# Shaping a nanobody against HxlR

The target is the bacterial HTH-type transcriptional activator HxlR: MPTKMPKITPKITKEKREKFENLQCSMEATLAVIGGKYKINILYALCIRTMRYNEIAKFIPKATPKMLSTQLKELESDELITRTLYPVVPPKTEYSLTTLGKSLCPIIEALSHWGDAYFSYLGIENRCEREKNAGDK

The starting nanobody, numbered sequentially rather than by an antibody scheme: QVQLVESGGGLVQAGGTLKLSCAASGSDLDIASMAWYRQAPGKQRELVASIMVSGSTYYADSVKGRFTISKDNAENTLYLRMNSLKPEDTAVYYCKAVELDAFWKIAYWGQGTQVTVSS

Predicted structure:
Amino acid sequence: MPTKMPKITPKITKEKREKFENLQCSMEATLAVIGGKYKINILYALCIRTMRYNEIAKFIPKATPKMLSTQLKELESDELITRTLYPVVPPKTEYSLTTLGKSLCPIIEALSHWGDAYFSYLGIENRCEREKNAGDK
Amino acid sequence: QVQLVESGGGLVQAGGTLKLSCAASGSDLDIASMAWYRQAPGKQRELVASIMVSGSTYYADSVKGRFTISKDNAENTLYLRMNSLKPEDTAVYYCKAVELDAFWKIAYWGQGTQVTVSS
């Protein structure tokens, strides 16, 4: 678990402050930030490296472009990711974790680890994990 | 394509120490985790330790406090330092790497290195 938040002054609007002051407990705050439909998947991918939009979309093939764009904008508004536009031809846009976003990586990895163990506990094949063909490659 | 080559296994007396290495080679991949598994005769392969891209580590209860997983990113090599070895640790030890590719986790395995702990 992260032991300490980044020493960055947060950007907080009046609306965001009121939202978080009305939460009952810390778990609600965590879910308000990462509990969106694909936010954990986006963050998990970005824990590995900086990615372009199309690279992120490949991790979440069921997300419509509008849904993915909305999730990315919300993560950016919560200061978990940054979007960088490079002025090249064709234009290059990349998404990266902020320091605050990186503080979530151990948490997301623990959730993935627990989920893998849970498939084993249930005796159910982890359908998102595949092995490379033996003997051929 | 990732290739994983384990080394450092061998015969050791109970209470001894070994350090396993797993050299990873191949093209750049989006590796989410690396791990050591082991398989003793007549048993299923079991997780020993894993390390995530963030540096987070996880250990099987049977090895906690005795084994240490680490990774040298510059040399792209995974290590397992095994202290206070017991006959129960006798097994073939396998290196595993997990790549994220689209929505799949792709597992790559090494061929294994034998560790034998004599009483």
């Amino acid at each position: 678990m992260p032991t300490k938040m980044p020493k960055i002054t947060p950007k907080i609007t009046k609306e965001k402050r009121e939202k978080f002051e009305n939460l009952q407990c810390s778990m609600e705050a965590t879910l308000a930030v990462i509990g969106g439909k694909y936010k954990i998947n986006i963050l998990y991918a970005l824990c590995i490296r900086t990615m372009r939009y199309n690279e992120i979309a490949k991790f979440i093939p069921k997300a419509t472009p509008k849904m993915l764009s909305t999730q990315l904008k919300e993560l950016e508004s919560d200061e978990l990711i940054t979007r960088t536009l490079y002025p090249v031809v064709p234009p290059k846009t990349e998404y990266s974790l902020t320091t605050l976003g990186k503080s979530l990586c151990p948490i997301i990895e623990a959730l993935s680890h627990w989920g893998d163990a849970y498939f084993s506990y249930l005796g159910i094949e982890n359908r998102c994990e595949r092995e490379k063909n033996a003997g051929d490659k | 394509q990732v290739q994983l080559v384990e080394s450092g296994g061998g015969l050791v007396q109970a209470g001894g120490t070994l350090k396993l290495s797993c050299a990873a080679s191949g093209s750049d991949l989006d590796i989410a985790s690396m791990a050591w598994y082991r398989q003793a005769p007549g048993k299923q392969r079991e997780l020993v330790a894993s390390i995530m891209v963030s540096g987070s580590t996880y250990y099987a209860d049977s090895v906690k406090g005795r084994f240490t997983i680490s990774k040298d990113n510059a040399e792209n090599t995974l290590y397992l330092r095994m202290n206070s070895l017991k006959p129960e640790d006798t097994a073939v030890y396998y290196c595993k790497a997990v790549e994220l590719d689209a929505f799949w986790k792709i597992a790559y395995w090494g061929q294994g290195t034998q560790v034998t702990v004599s009483s």

All structures and binding effects described here are computed predictions, not measurements.

## The CDR1 and CDR2 face

The first variant carries M52F, in the binder's CDR2, where Met52 rests against the target's Glu109. Predicted affinity increases, and this variant becomes the incumbent. Phe52 keeps that contact and also reaches the target's His113, probably because a broad, rigid ring covers more of the helix surface than a flexible methionine. Nearby, binder Ser56 gains a hydrogen bond to target Glu109.

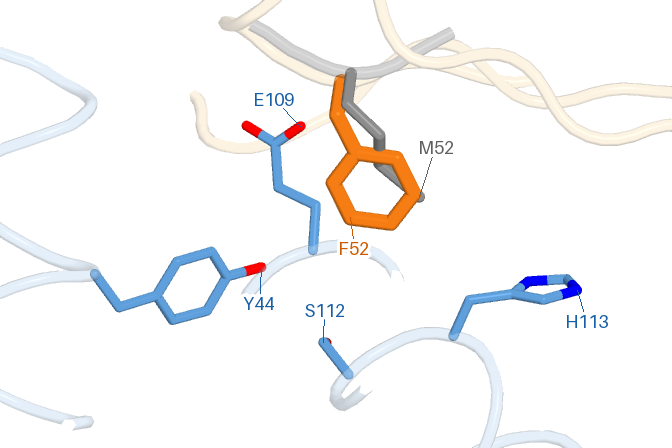
M52F beside the target's Tyr44, Glu109, Ser112 and His113, with the old side chain in gray, the new one in orange and target residues in blue. Only one of the repeated predictions is pictured each time, with dashes for its possible hydrogen bonds; the description keeps to bonds found in a majority of the models.

Next come D30N and I106F. In CDR1, Asp30 touches the target's Ile48 and forms a salt bridge with its Arg49, while Ile106 in CDR3 lies against target Lys132. Predicted affinity is essentially unchanged, so neither mutation is kept. Asn30 trades the salt bridge for a hydrogen bond and meets target Phe59, and Phe106 adds a contact with target Arg130. A lost charge pair and extra packing may cancel, or neither may matter much.

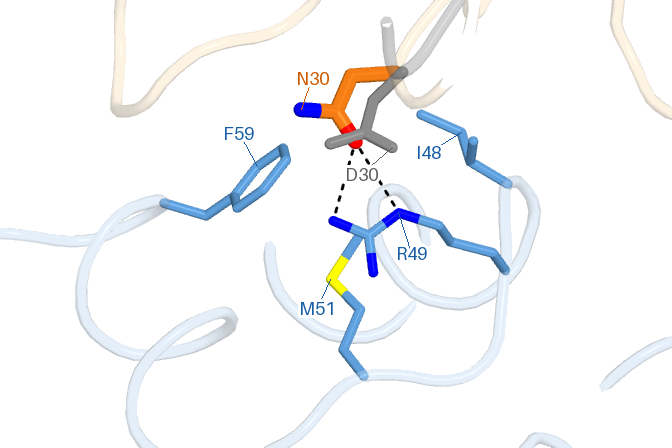
D30N with the target's Ile48, Arg49, Met51 and Phe59.

S33K and Y58F are tried together. The binder's Ser33 has no steady partner, and its Tyr58 lies on the target's Ala110 and His113, hydrogen-bonding to the Ala110 backbone. This variant is expected to be a stronger binder, and both mutations carry forward. Lys33 forms a salt bridge with target Asp116, while Phe58 gives up the hydrogen bond but keeps the ring's packing. The new charge pair is a plausible source of the gain, although this comparison cannot separate the two changes.

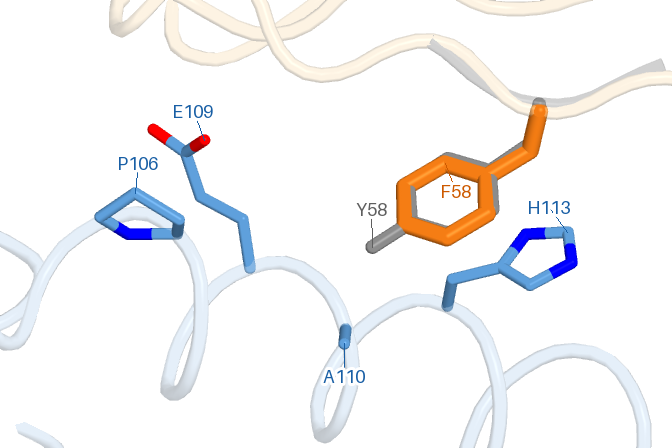
Y58F with the target's Pro106, Glu109, Ala110 and His113.

F52L alters a binder ring that now touches four target residues: Tyr44, Glu109, Ser112 and His113. Predicted affinity falls sharply, and Phe52 stays. The variant yields no reliable binding pose, so there are no new contacts to inspect. Leucine is hydrophobic too, which suggests that this site rewards the size and flat shape of the ring.

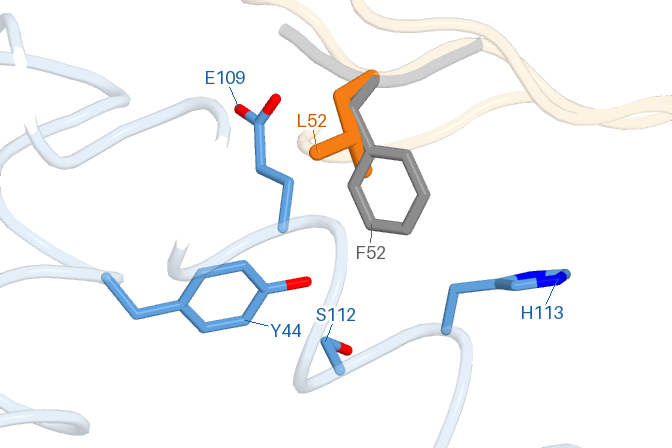
F52L laid onto the earlier design's pose, with the target's Tyr44, Glu109, Ser112 and His113.

F58G removes the binder side chain that covers the target's Ala110 and His113. The result is expected to be a far weaker binder and is dropped. Again, the complex cannot be modelled with confidence. Glycine leaves nothing to pack against the helix, and its flexibility may also loosen the nanobody's own strand.

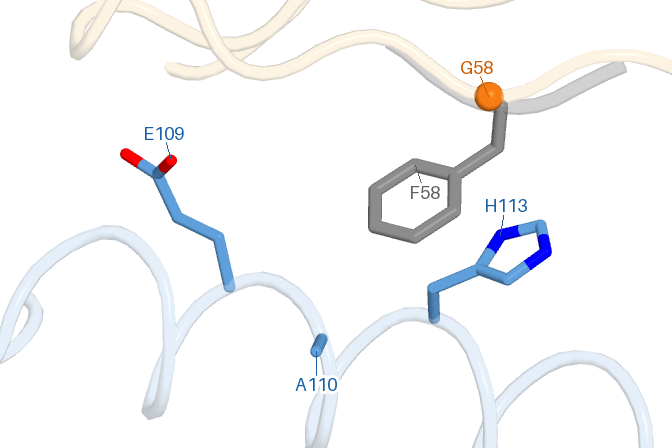
F58G with the target's Glu109, Ala110 and His113.

## Where CDR1 and CDR3 meet the target

A32Q is paired with K96R. The binder's Ala32 touches target Tyr44, and its Lys96 forms a salt bridge with target Glu129. Predicted affinity holds about level, leaving the incumbent in place. Gln32 hydrogen-bonds to target Tyr44 and reaches Ile48, while Arg96 pairs with both Glu129 and Glu131. However, binder Leu100 and Ala107 lose packing contacts, so the longer side chains may simply redistribute the interactions.

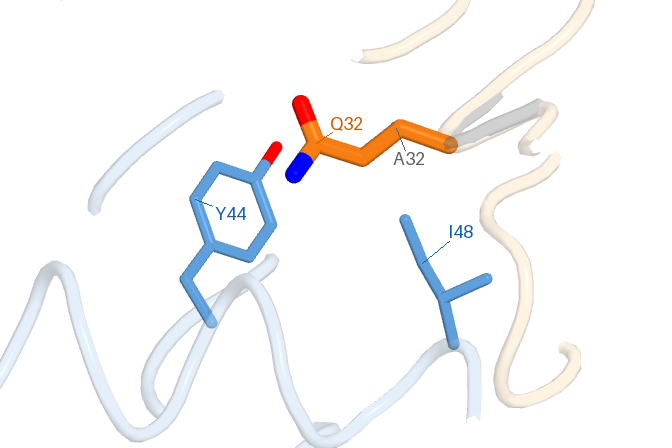
A32Q with the target's Tyr44 and Ile48.

Another variant combines A32I with A102D. Ala32 again starts against target Tyr44, and Ala102 in CDR3 only grazes the target's Lys58 and Phe59. Predicted affinity rises, making this the new incumbent. Ile32 settles against target Ile48, a natural hydrophobic match, and Asp102 forms a salt bridge with target Lys58.

The nanobody also shifts as a whole. Its Lys33 gains a second acidic partner in target Glu129, and its framework residues Arg45 and Leu47 meet the target's Ser120 and Asp116, respectively. The benefit could come from either mutation or from the new seating they produce together.

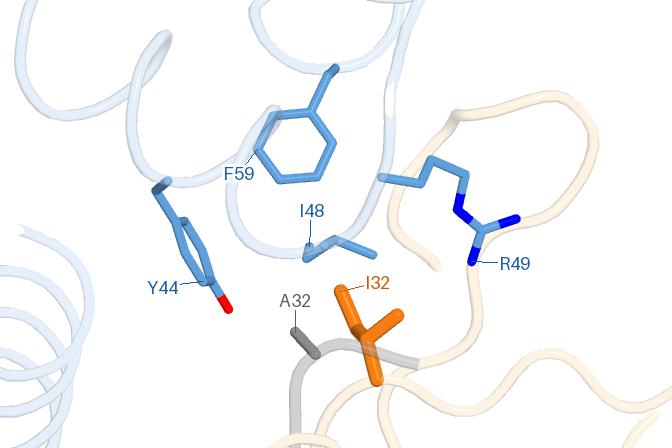
A32I with the target's Tyr44, Ile48, Arg49 and Phe59.

## CDR3 along the target's loops

K105R changes a binder lysine that packs against the target's Phe59 and Glu129, hydrogen-bonds to the Phe59 backbone and makes a backbone-to-backbone bond with Arg130. Predicted affinity increases, and Arg105 joins the incumbent. It preserves all of these interactions and adds packing with target Cys128, while binder Ala107 picks up a contact with target Glu129. The charge is the same, so arginine's longer reach and broad, flat tip probably fill the space better.

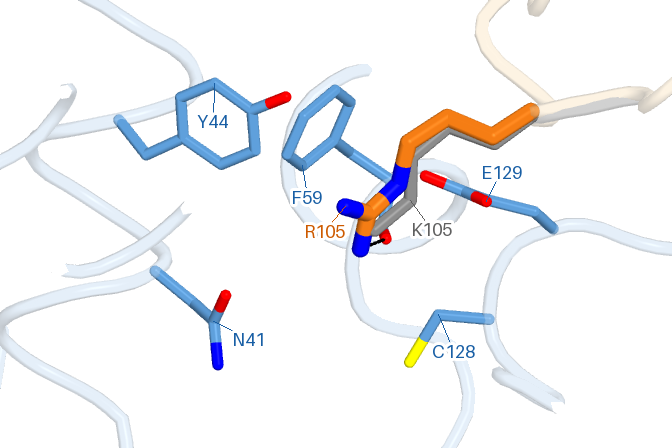
K105R with the target's Asn41, Tyr44, Phe59, Cys128 and Glu129.

D102Q and R105V change the binder's partner for target Lys58 along with the arginine spanning target Phe59, Cys128 and Glu129. Predicted affinity drops steeply, and both mutations are discarded. No dependable pose emerges. Glutamine cannot form a salt bridge and valine is probably too short to span the gap, but their shares of the loss are unknown.

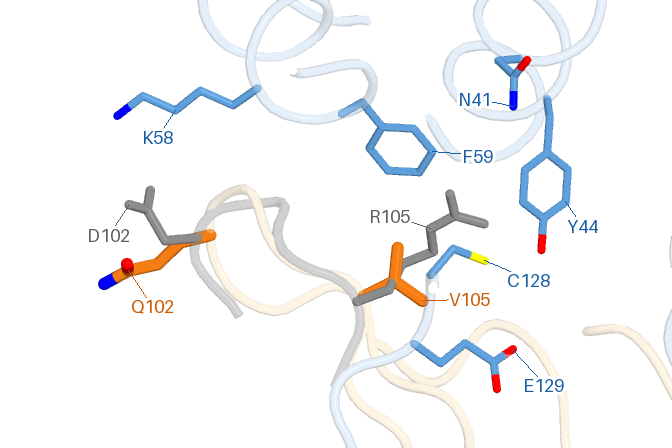
R105V and D102Q with the target's Asn41, Tyr44, Lys58, Phe59, Cys128 and Glu129.

F103A and W104R replace two aromatic residues in CDR3. Phe103 contacts the target's Arg49, Met51, Glu55 and Lys58, and Trp104 lies against its Lys58 and Pro61. Predicted affinity barely moves, and the incumbent stands. Ala103 still touches target Glu55 and Lys58 and gains a backbone hydrogen bond with Phe59. Arg104 stays beside target Lys58 despite their like charges. The contacts do not readily explain this tolerance, though the new backbone bond may compensate in part.

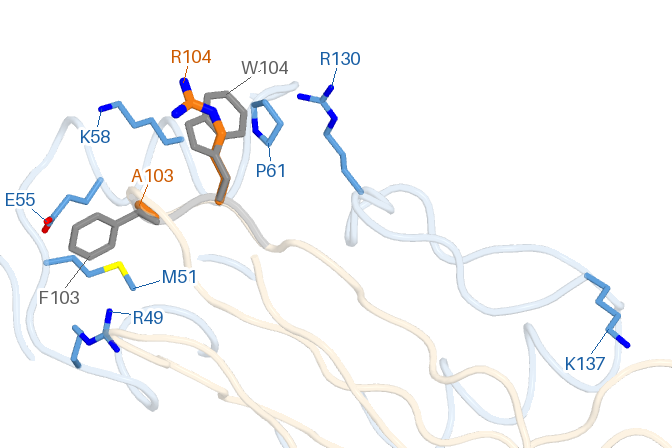
F103A and W104R with the target's Arg49, Met51, Glu55, Lys58, Pro61 and Arg130.

## Charge pairs and packing across the interface

K33S restores the binder's original serine in place of the lysine that bridges the target's Asp116 and Glu129. Predicted affinity decreases, so Lys33 is retained. Ser33 finds no steady partner, the pose shifts, and the framework contacts made by binder Arg45 and Leu47 disappear. This single mutation isolates the value of Lys33, whose salt bridges appear to help set the orientation of the whole nanobody.

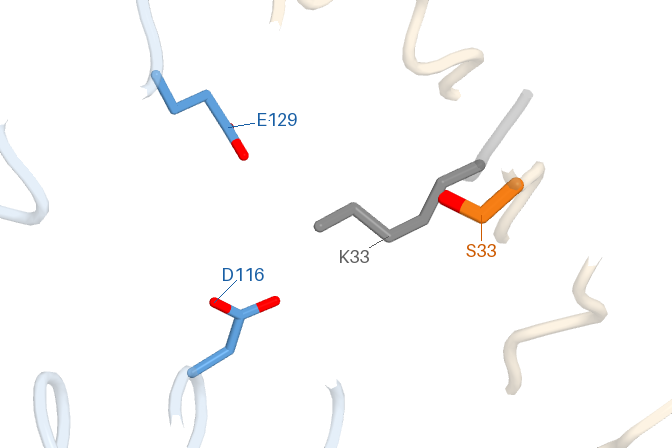
K33S with the target's Asp116 and Glu129.

F52M and D102E alter the binder ring on target Tyr44, Glu109, Ser112 and His113, and the aspartate paired with target Lys58. This variant is expected to be a much weaker binder and is set aside. Met52 keeps three of the ring's partners but loses Ser112, while Glu102 makes no lasting contact despite its negative charge. The earlier preference for phenylalanine over methionine suggests that position 52 contributes to the loss, and glutamate's extra carbon may also misplace the charge.

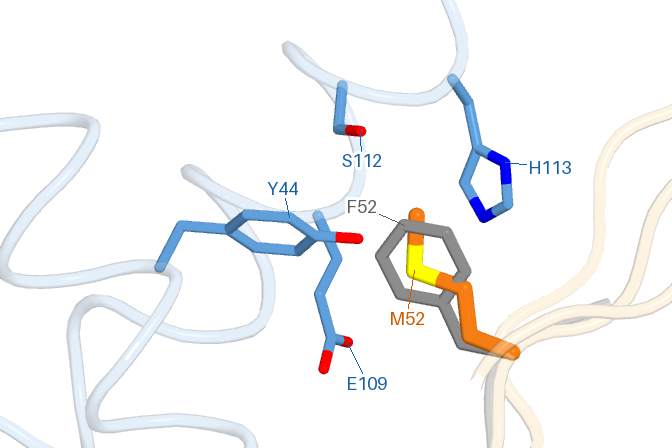
F52M with the target's Tyr44, Glu109, Ser112 and His113.

D102Y comes with R105S, again changing the salt bridge to target Lys58 and the side chain that packs on target Phe59, Cys128 and Glu129. Predicted affinity falls a long way, and the incumbent is unchanged. Tyr102 touches the lysine without pairing with its charge. Ser105 hydrogen-bonds to the target backbone at Cys128 and Arg130 but no longer reaches Phe59. The pose moves and framework contacts are lost, suggesting that these hydrogen bonds cannot replace what the two charged side chains jointly provide.

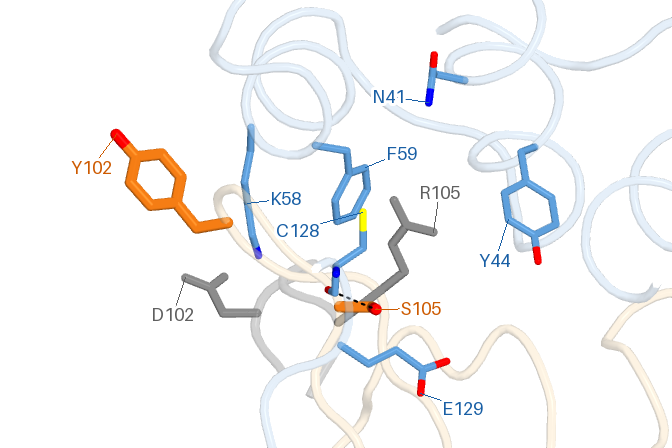
R105S and D102Y with the target's Asn41, Tyr44, Lys58, Phe59, Cys128 and Glu129.

F58Q is combined with W104Y. The binder's Phe58 now sits on target His113 and Ala117, and its Trp104 on target Lys58 and Pro61. Predicted affinity decreases, and neither change is adopted. Gln58 retains only the His113 contact, and Tyr104 moves over to target Cys128 and Arg130. In the shifted pose, binder Lys33 also loses its bridge to target Glu129. The earlier results with Gly58 and Arg104 make the missing ring at 58 the likelier cause, though tyrosine could be steering the loop elsewhere.

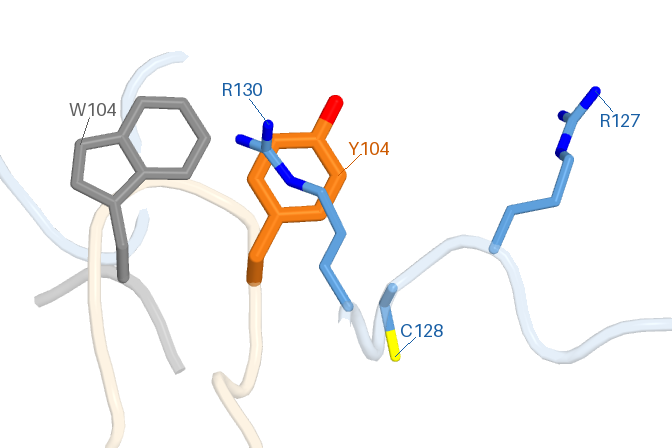
W104Y with the target's Arg127, Cys128 and Arg130, the old binder laid onto the new pose.

D30S and F52H replace the binder aspartate paired with target Arg49 and the ring on target Tyr44, Glu109, Ser112 and His113. Predicted affinity falls markedly, so the variant is not kept. Ser30 has no stable contact. His52 hydrogen-bonds to target Tyr44 and Glu109 but loses Ser112 and His113. Since the variant containing Asn30 tolerated losing the salt bridge, the smaller, more polar ring at 52 is the stronger suspect, although the two effects are not separated.

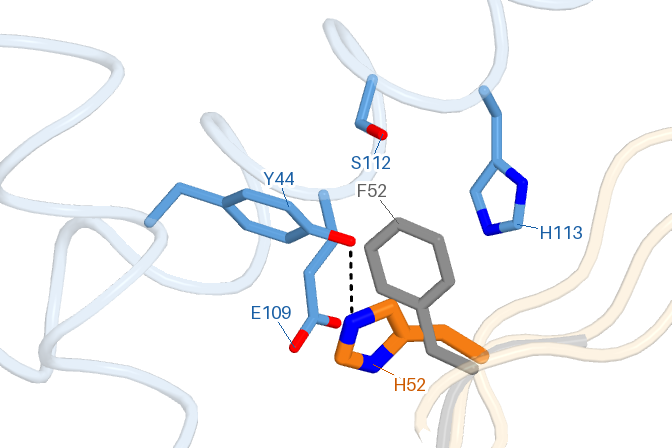
F52H with the target's Tyr44, Glu109, Ser112 and His113.

## The assembled interface

The best design carries A32I, S33K, M52F, Y58F, A102D and K105R. It is expected to be a far stronger binder than the starting nanobody, and its interface is modelled with confidence.

Its sequence is: QVQLVESGGGLVQAGGTLKLSCAASGSDLDIIKMAWYRQAPGKQRELVASIFVSGSTFYADSVKGRFTISKDNAENTLYLRMNSLKPEDTAVYYCKAVELDDFWRIAYWGQGTQVTVSS

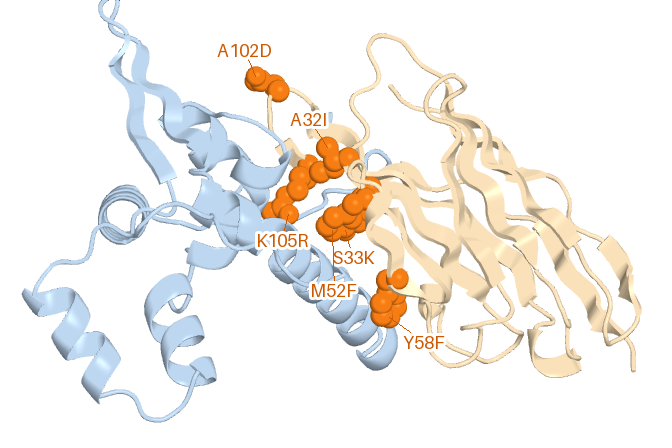
The final complex, with the target in pale blue, the binder in pale orange and side chains that differ from the start as orange spheres.

## What HxlR wants from a binder

The predictions favor two phenylalanines against the target helix that runs through Glu109 and His113. Binder position 52 prefers this ring to methionine or leucine, and probably to histidine. Position 58 also appears to need a ring, but can do without tyrosine's hydroxyl.

They also favor long, positive side chains at two binder positions: Lys33 between the target's Asp116 and Glu129, and Arg105 reaching from its Phe59 to Cys128 and Glu129. Binder Ile32 against target Ile48 and binder Asp102 against target Lys58 are favored as a pair, with neither tested alone. Binder positions 30, 96, 103, 104 and 106 look more forgiving, on the evidence of double mutants.

The changes to avoid, by these predictions, are shrinking either phenylalanine at 52 or 58, removing the lysine at 33, and replacing Asp102 and Arg105 together with neutral residues. Throughout, added hydrogen bonds are a poor guide on their own, and the favored designs combine broad packing with charges that reach their partners.